Side-chain swaps in an antibody Fv against a HypC/HybG/HupF chaperone

The target is a HypC/HybG/HupF family hydrogenase formation chaperone from an unclassified Cellulomonas: MCLGEVGRVVELRRGGWARVHTADRTVAVSLVTLDAPVEVGDWVVMHAGFALDRLSVAEAQDALALRAGLSPAATAAPRTPLEGSA

The starting Fv, with VH and VL each numbered sequentially: VH: QVQLQQSAAELARPGASVKMSCKASGYTSTSSAIHWVKQRPGQGLEWIGYIVLKDGFTEYNQNFKDKTTLTADKSSSTAYMQLNSLTSEDSAVYYCARVSVETGFEYWGQGTLVTVSA VL: DIVLTQSPASLAVSLGQRATISCRASESVSILGDDFLNWFQQTPGQPPKLLIYGASNLASGVPARFSGSGSGTDFSLNIHPMEEDDTAMYFCQQFSGASDTFGGGTKLEIK

The two are predicted to dock like this:
């Protein structure tokens, strides 16, 4: 069984659909399985085209760090030293 | 009522860069991505990419990845697009658009004309 | 990327008659029964105006003489009856995947 993918909601669509960005792609995902509204910027775990659960920012950071532990290069990206300098 | 106000027309020389803006007002928190679209005179529409105002996340059409830079200032609800290394092929009207949850690309700015001439 | 092919490129229709514009996608723009295809009207010097969303839903403030149909890869925009104000360019647009794409456009005129 695969772990669910973690992604960030980037656009909401009618009919309970969202565009969700994962580590390497953006896909359409159904939100109909969630019990609460979702906003752009929210994190979800998804599988087989469905959002299985919402993640808090802290939960998303932990989930991404766990997945990045399997790939050392990805660990460096979430730790950008100049977040406030955009 | 969502409104998108774009910056004024630009006249530029080949090889230069221009930066244009798109200020959003009447926003709701559920739709914060600003999309950019190119239209050359008498031509169709080309999708460039988007930026999420909340955190600056971007995604680009691969054909524009080396040509364009999208940035945002979330405190002023303003998105920016910079075009680099201008050529005559970059002469176009550039639109910003915002997605409505129900209808998609419903809200469009008035466009910014960019003219590249020697 | 999904390529959208519109036909015809140009169409002239008598006042009061039916105009039909076709949009064909290189791969399905449907996800679990929902079609991610929009239609836009554009007059010269103006931004595009949304007419139809989700293949068949009329956008707010758009006259009922506009309608959309089709699913998957084959879509149509219908205008009946044709009126003078309908002279414009018409574009389809898909956003079912990572990138958005537009059809090449159809010029519609009164015959």
């Amino acid at each position: 069984m695969c772990l669910g993918e973690v992604g960030r909601v980037v656009e909401l669509r009618r009919g309970g659909w969202a565009r969700v960005h994962t580590a390497d792609r953006t896909v359409a995902v159904s939100l109909v399985t969630l019990d609460a509204p979702v906003e752009v910027g929210d994190w979800v775990v998804m599988h087989a085209g469905f959002a299985l659960d919402r993640l808090s920012v802290a939960e998303a950071q932990d989930a991404l760090a766990l997945r990045a532990g399997l790939s050392p290069a990805a660990t460096a990206a979430p730790r950008t030293p100049l977040e406030g300098s955009a | 009522q969502v409104q998108l106000q774009q910056s004024a027309a630009e006249l530029a020389r080949p090889g230069a860069s221009v930066k244009m803006s798109c200020k959003a007002s009447g926003y709701t928190s559920t739709s914060s991505a600003i999309h950019w679209v190119k239209q050359r005179p008498g031509q169709g529409l080309e999708w460039i990419g988007y930026i999420v105002l909340k955190d600056g996340f971007t995604e680009y059409n691969q054909n524009f990845k080396d040509k364009t830079t999208l940035t945002a200032d979330k405190s002023s609800s303003t998105a920016y697009m910079q075009l680099n290394s201008l050529t005559s092929e970059d002469s176009a009207v550039y639109y910003c658009a915002r997605v409505s949850v129900e209808t998609g690309f419903e809200y469009w700015g008035q466009g910014t004309l960019v003219t590249v001439s020697a | 990327d999904i390529v959208l092919t519109q036909s015809p490129a140009s169409l002239a229709v008598s006042l009061g008659q039916r105009a039909t514009i076709s949009c064909r996608a290189s791969e399905s723009v449907s996800i679990l029964g929902d079609d991610f295809l929009n239609w836009f009207q554009q007059t010269p010097g103006q931004p595009p105006k949304l007419l139809i969303y989700g293949a068949s839903n009329l956008a707010s403030g758009v006259p009922a003489r506009f309608s959309g149909s089709g699913s998957g890869t084959d879509f149509s925009l219908n205008i009946h009856p044709m009126e003078e104000d309908d002279t414009a360019m018409y574009f389809c647009q898909q956003f079912s995947g990572a990138s958005d794409t537009f059809g090449g456009g159809t010029k519609l005129e009164i015959k």

All structures and outcomes here are computed predictions, untested by experiment.

1. The mutant with F to T at VH position 57 and G to K at VL position 97 shows essentially unchanged predicted binding. VH F57 lies against target V10 and H21, while the smaller threonine keeps only H21. VL K97 loses the glycine's backbone hydrogen bond to target R19. New hydrogen bonds from VH Y50 to target H21 and T26 may offset these losses. The starting design remains the baseline.

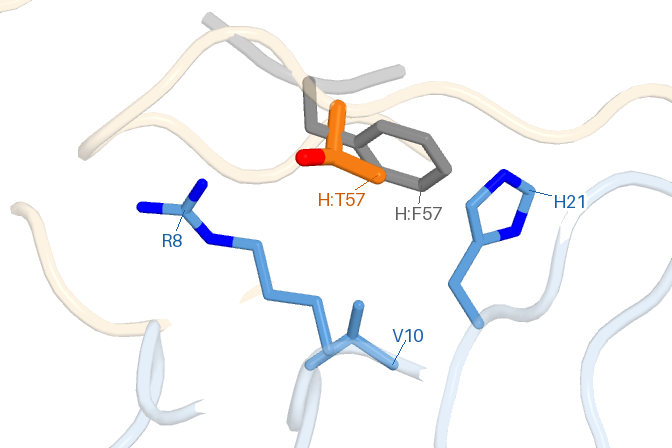
F to T at VH position 57, with the old side chain gray, the new one orange, and target R8, V10 and H21 blue. Throughout, dashed lines are the polar contacts of just the one model drawn; the discussion ignores those that don't recur across predictions.

2. With E to D at VH position 102 and D to E at VL position 34, the binder is predicted to hold the target about as firmly. Shortening the VH acid pulls it mostly off target R14. Lengthening the VL acid trades a hydrogen bond to target W17 for a salt bridge with R14, while still resting on the tryptophan. The effects may cancel, and neither swap is kept.

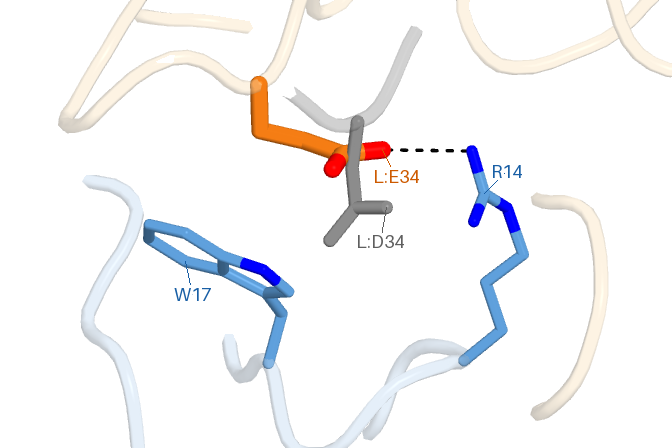
D to E at VL position 34, with target R14 and W17.

3. One swap is made: S to D at VL position 96. The predicted outcome for binding is an improvement. Both residues only graze target A28, but their CDR-L3 neighbors gain contacts. VL D100 forms a salt bridge with target R13, while VL F95 packs against target R19 and the VL A98 backbone hydrogen-bonds to it. The benefit looks indirect, perhaps from a resettled loop or extra negative charge near these arginines. This becomes the baseline.

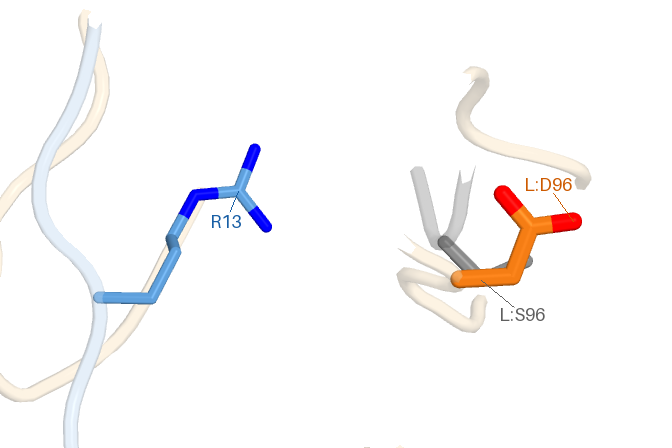
S to D at VL position 96, with target R13.

4. The mutant with D to L at VL position 34 and F to L at VL position 36 shows reduced predicted binding. In the current baseline, VL D34 pairs with target R14, a salt bridge that leucine replaces with packing against target G15. VL F36 covers target R14 and W17, which L36 hardly reaches. Losing either the charge or the broad ring could explain the decline, and both swaps are dropped.

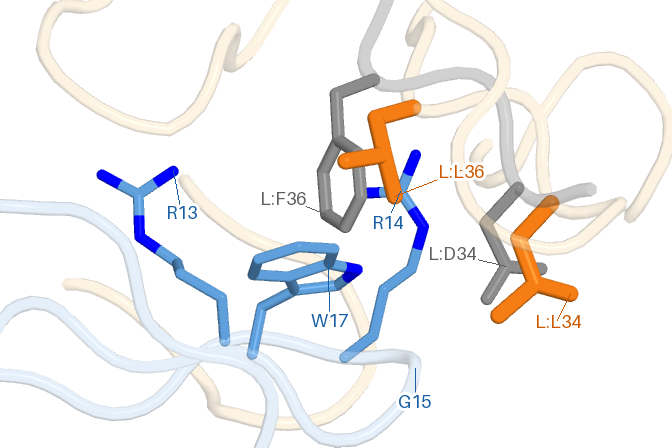
D to L at VL position 34 and F to L at VL position 36, with target R13, R14, G15 and W17.

5. With E to D at VH position 59 and A to V at VL position 98, the modelled grip is about the same. The shorter acid still hydrogen-bonds to target T26. VL position 98 meets target R19 through its backbone, which valine offers just as alanine does. VH V52 gains contact with target V10, but the baseline stays as it is.

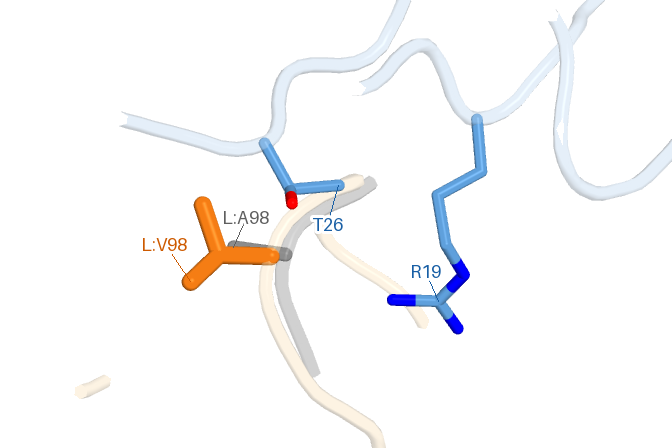
A to V at VL position 98, with target R19 and T26.

6. Two swaps are made: A to F at VH position 33 and Y to S at VL position 53. The predicted outcome is a large decline. In the baseline, VH A33 just brushes target E11, as framework residue VL Y53 does target R14. The mutant cannot be placed reliably on the target, so there are no new contacts to read. A phenyl ring may crowd the space by E11, though losing the tyrosine could also matter. Neither swap is kept.

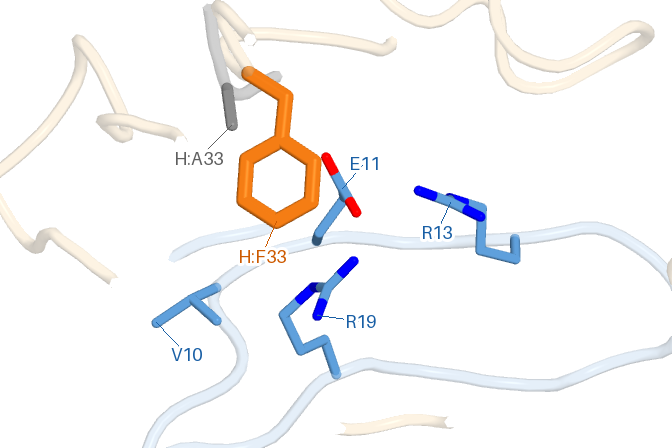
A to F at VH position 33, with the mutant laid onto the earlier design's pose beside target V10, E11, R13 and R19.

7. The mutant with V to N at VH position 99 and G to R at VL position 97 shows weaker predicted binding. VH V99 packs against target E11 and R13. Asparagine keeps the E11 contact and hydrogen-bonds to R13 and the backbone of target L12. VL R97 retains the backbone bond to target R19, but VL F95 and A98 lose their contacts with that residue. The new bonds may not repay the cost of taking an amide out of water, or the loosening around R19 may dominate. The baseline stands.

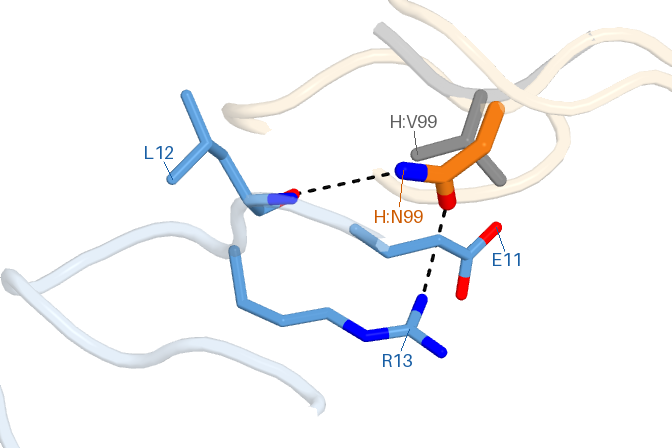
V to N at VH position 99, with target E11, L12 and R13.

8. With S to K at VH position 31 and E to D at VH position 106, the binder is predicted to hold on more firmly. VH S31 rests against target V40, whereas the long, positive lysine makes a salt bridge with target E39. Neither acid at VH position 106 has a consistent target contact at this stage. Elsewhere, packing is gained on target V10, E11 and W17, while VH V101 slips off target R13. The salt bridge is a plausible contributor, but the swaps are not tested separately. Both enter the baseline.

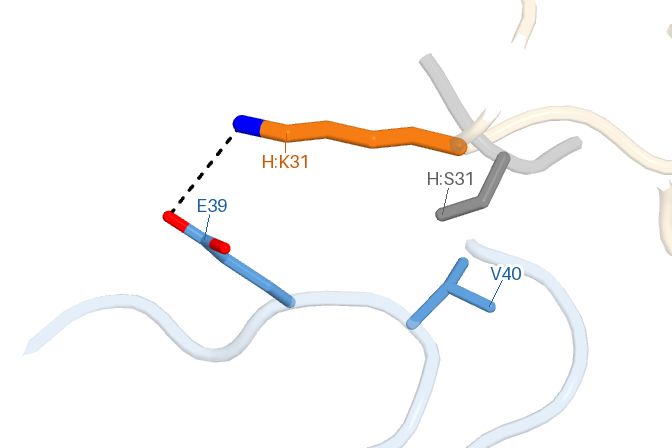
S to K at VH position 31, with target E39 and V40.

9. CDR-L3 receives S to D at VL position 99 and D to H at VL position 100. The result is a steep fall in predicted binding. In the baseline, VL S99 skims target R19, and VL D100 forms salt bridges with target R13 and R19. The mutant gives no dependable bound structure. A mostly neutral histidine would probably lose those bridges, and an acid next door apparently does not rescue the design. Both swaps are discarded.

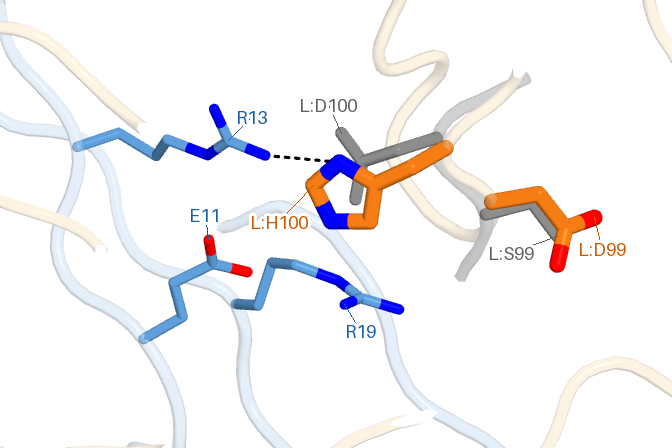
S to D at VL position 99 and D to H at VL position 100, with target E11, R13 and R19.

10. The mutant with G to D at VH position 104 and F to Q at VH position 105 shows improved predicted binding. Beforehand, the glycine has no lasting target contact and the phenylalanine only grazes target R13. Both new residues sit at the fringe of target R14, and VH V101 regains its packing on R13. A more acidic, polar CDR-H3 may suit these arginines, although such light contacts do not establish a cause. This is the new baseline.

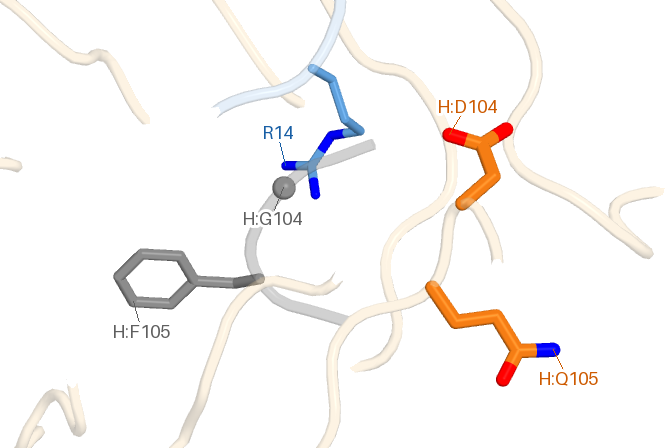
G to D at VH position 104 and F to Q at VH position 105, with the old binder laid onto the new pose beside target R14.

11. With K to Y at VH position 31 and Y to W at VH position 50, the binder is expected to hold the target less firmly. VH Y31 leans on target V40 and gives up the salt bridge to target E39. The larger ring at VH position 50 keeps target R19 and adds target V10, but VL A98 loses its backbone bond to R19. The added packing seems not to cover the lost polar interactions, and the baseline is retained.

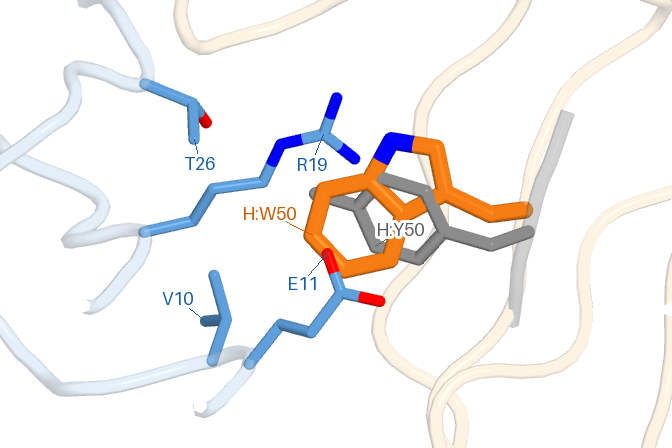
Y to W at VH position 50, with target V10, E11, R19 and T26.

12. The swaps are K to L at VH position 54 and A to S at VL position 98. The computed outcome is better binding. Like the lysine, VH L54 only brushes target V40 and G41, and it also approaches target R8. VL S98 preserves the backbone bond to target R19. Removing a positive charge near R8 could help, but the contacts change too little to explain the gain. Both swaps carry forward.

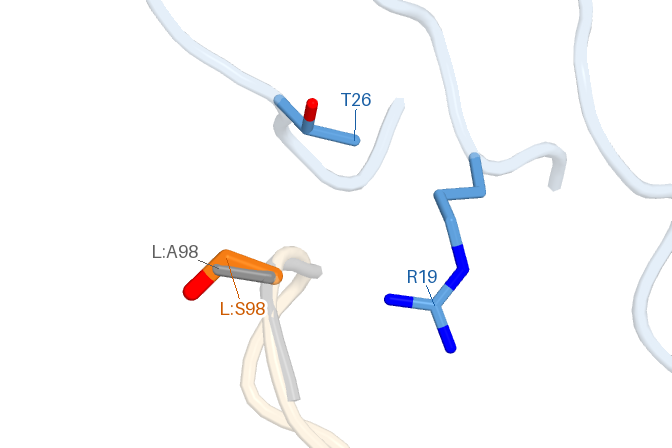
A to S at VL position 98, with target R19 and T26.

13. The mutant with I to L at VL position 31 shows much the same predicted binding. Either isomer lays a hydrophobic side chain against target W17, which probably explains the tolerance. Surrounding contacts shuffle, with VL F36 taking over from VL F95 against target A28, for example. The baseline keeps its isoleucine.

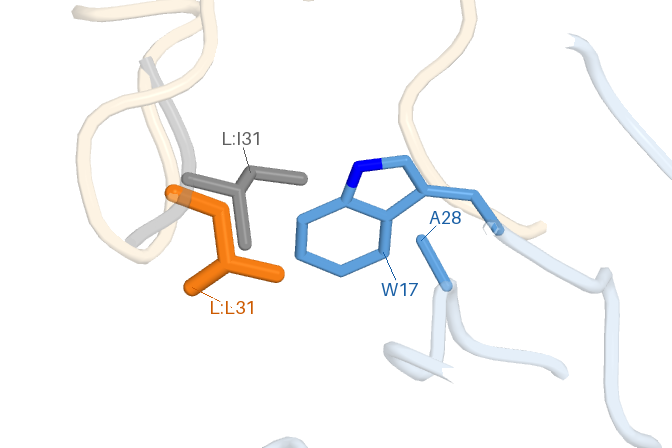
I to L at VL position 31, with target W17 and A28.

14. With V to L at VH position 52 and G to Q at VL position 97, the modelled hold is weaker. Both larger residues keep the old contacts and add more: VH L52 reaches target V40 as well as V10, and VL Q97 lies against target V27 and A28. However, VH Y50 comes away from target V10 and R19, and VH K31 loses packing on target E39. The extra bulk may displace useful neighbors, despite new CDR-L3 backbone bonds to R19. Neither swap is kept.

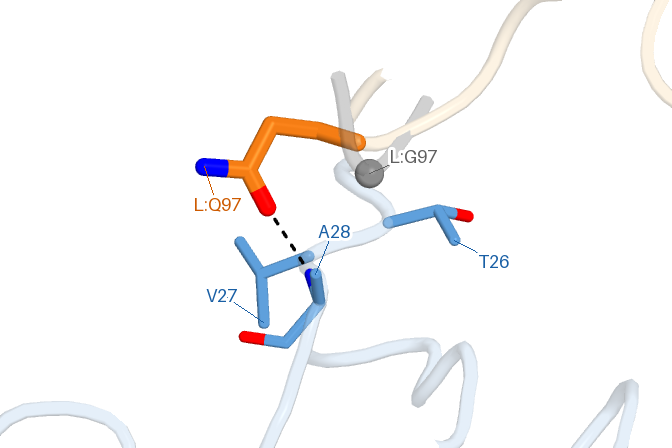
G to Q at VL position 97, with target T26, V27 and A28.

15. The binder receives K to R at VH position 31 and L to V at VL position 32. The predicted outcome is no real change. Arginine preserves the salt bridge with target E39, packs against target V40 and hydrogen-bonds to its backbone. The shorter valine keeps target W17 and F50 but loses G49. Each swap may be neutral, or they may offset each other. The baseline is unchanged.

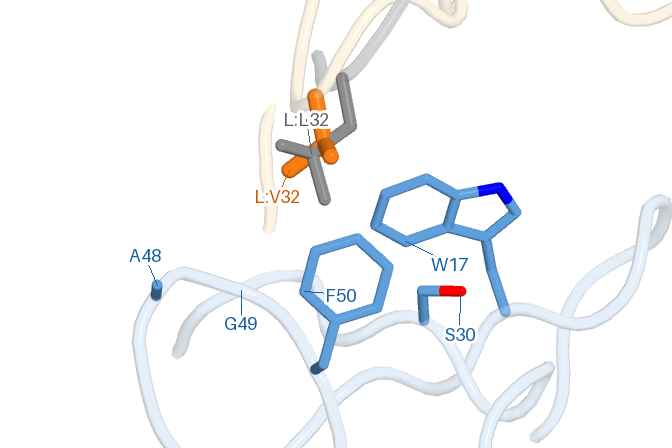
L to V at VL position 32, with target W17, S30, A48, G49 and F50.

The best design is mutant 12, with far better predicted binding than the start. It carries VH K31, L54, D104, Q105 and D106, plus VL D96 and S98: VH: QVQLQQSAAELARPGASVKMSCKASGYTSTKSAIHWVKQRPGQGLEWIGYIVLLDGFTEYNQNFKDKTTLTADKSSSTAYMQLNSLTSEDSAVYYCARVSVETDQDYWGQGTLVTVSA VL: DIVLTQSPASLAVSLGQRATISCRASESVSILGDDFLNWFQQTPGQPPKLLIYGASNLASGVPARFSGSGSGTDFSLNIHPMEEDDTAMYFCQQFDGSSDTFGGGTKLEIK

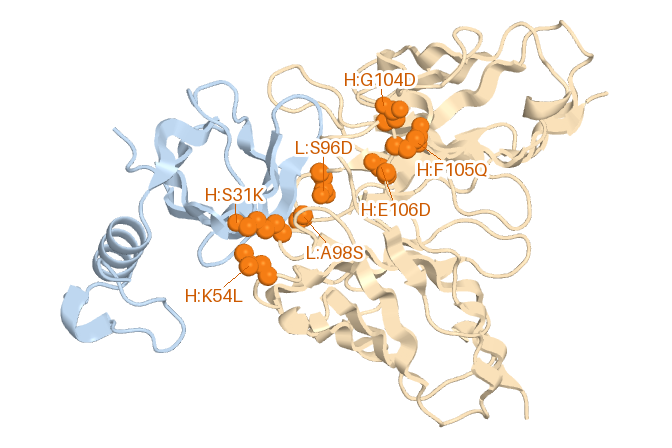
The final complex, with the target pale blue, the binder pale orange, and side chains that differ from the start as orange spheres.

The predictions favor a binder that meets this target's arginines with acids. In the final model, VL D100 pairs with target R13 and R19, VH D106 with target R14, and VH D55 with target R8. Acids with little direct contact can also be favorable, as VL D96 shows in isolation. Target E39 calls for the opposite charge, lysine or probably arginine at VH position 31. Hydrogen bonds run from VH H35 to target E11, from VH E59 to target T26, and from the backbone of VL G97 and S98 to target R19.

For packing, the models favor aliphatic residues at VL positions 31 and 32 and an aromatic one at VL position 36 around target W17, with an acid alongside at VL position 34. VH Y50, V52 and F57 cover target V10, while VH V99, VH V101 and VL F95 line target R13.

The predictions argue against removing the charges at VL positions 34 and 100 or VH position 31, enlarging VH positions 33, 50 or 52, trimming the rings at VL positions 36 and 53, and making VH position 99 polar. Long side chains at VL position 97 never appear in an improved mutant. Each of these warnings comes from paired swaps, so the blame on any one position remains uncertain.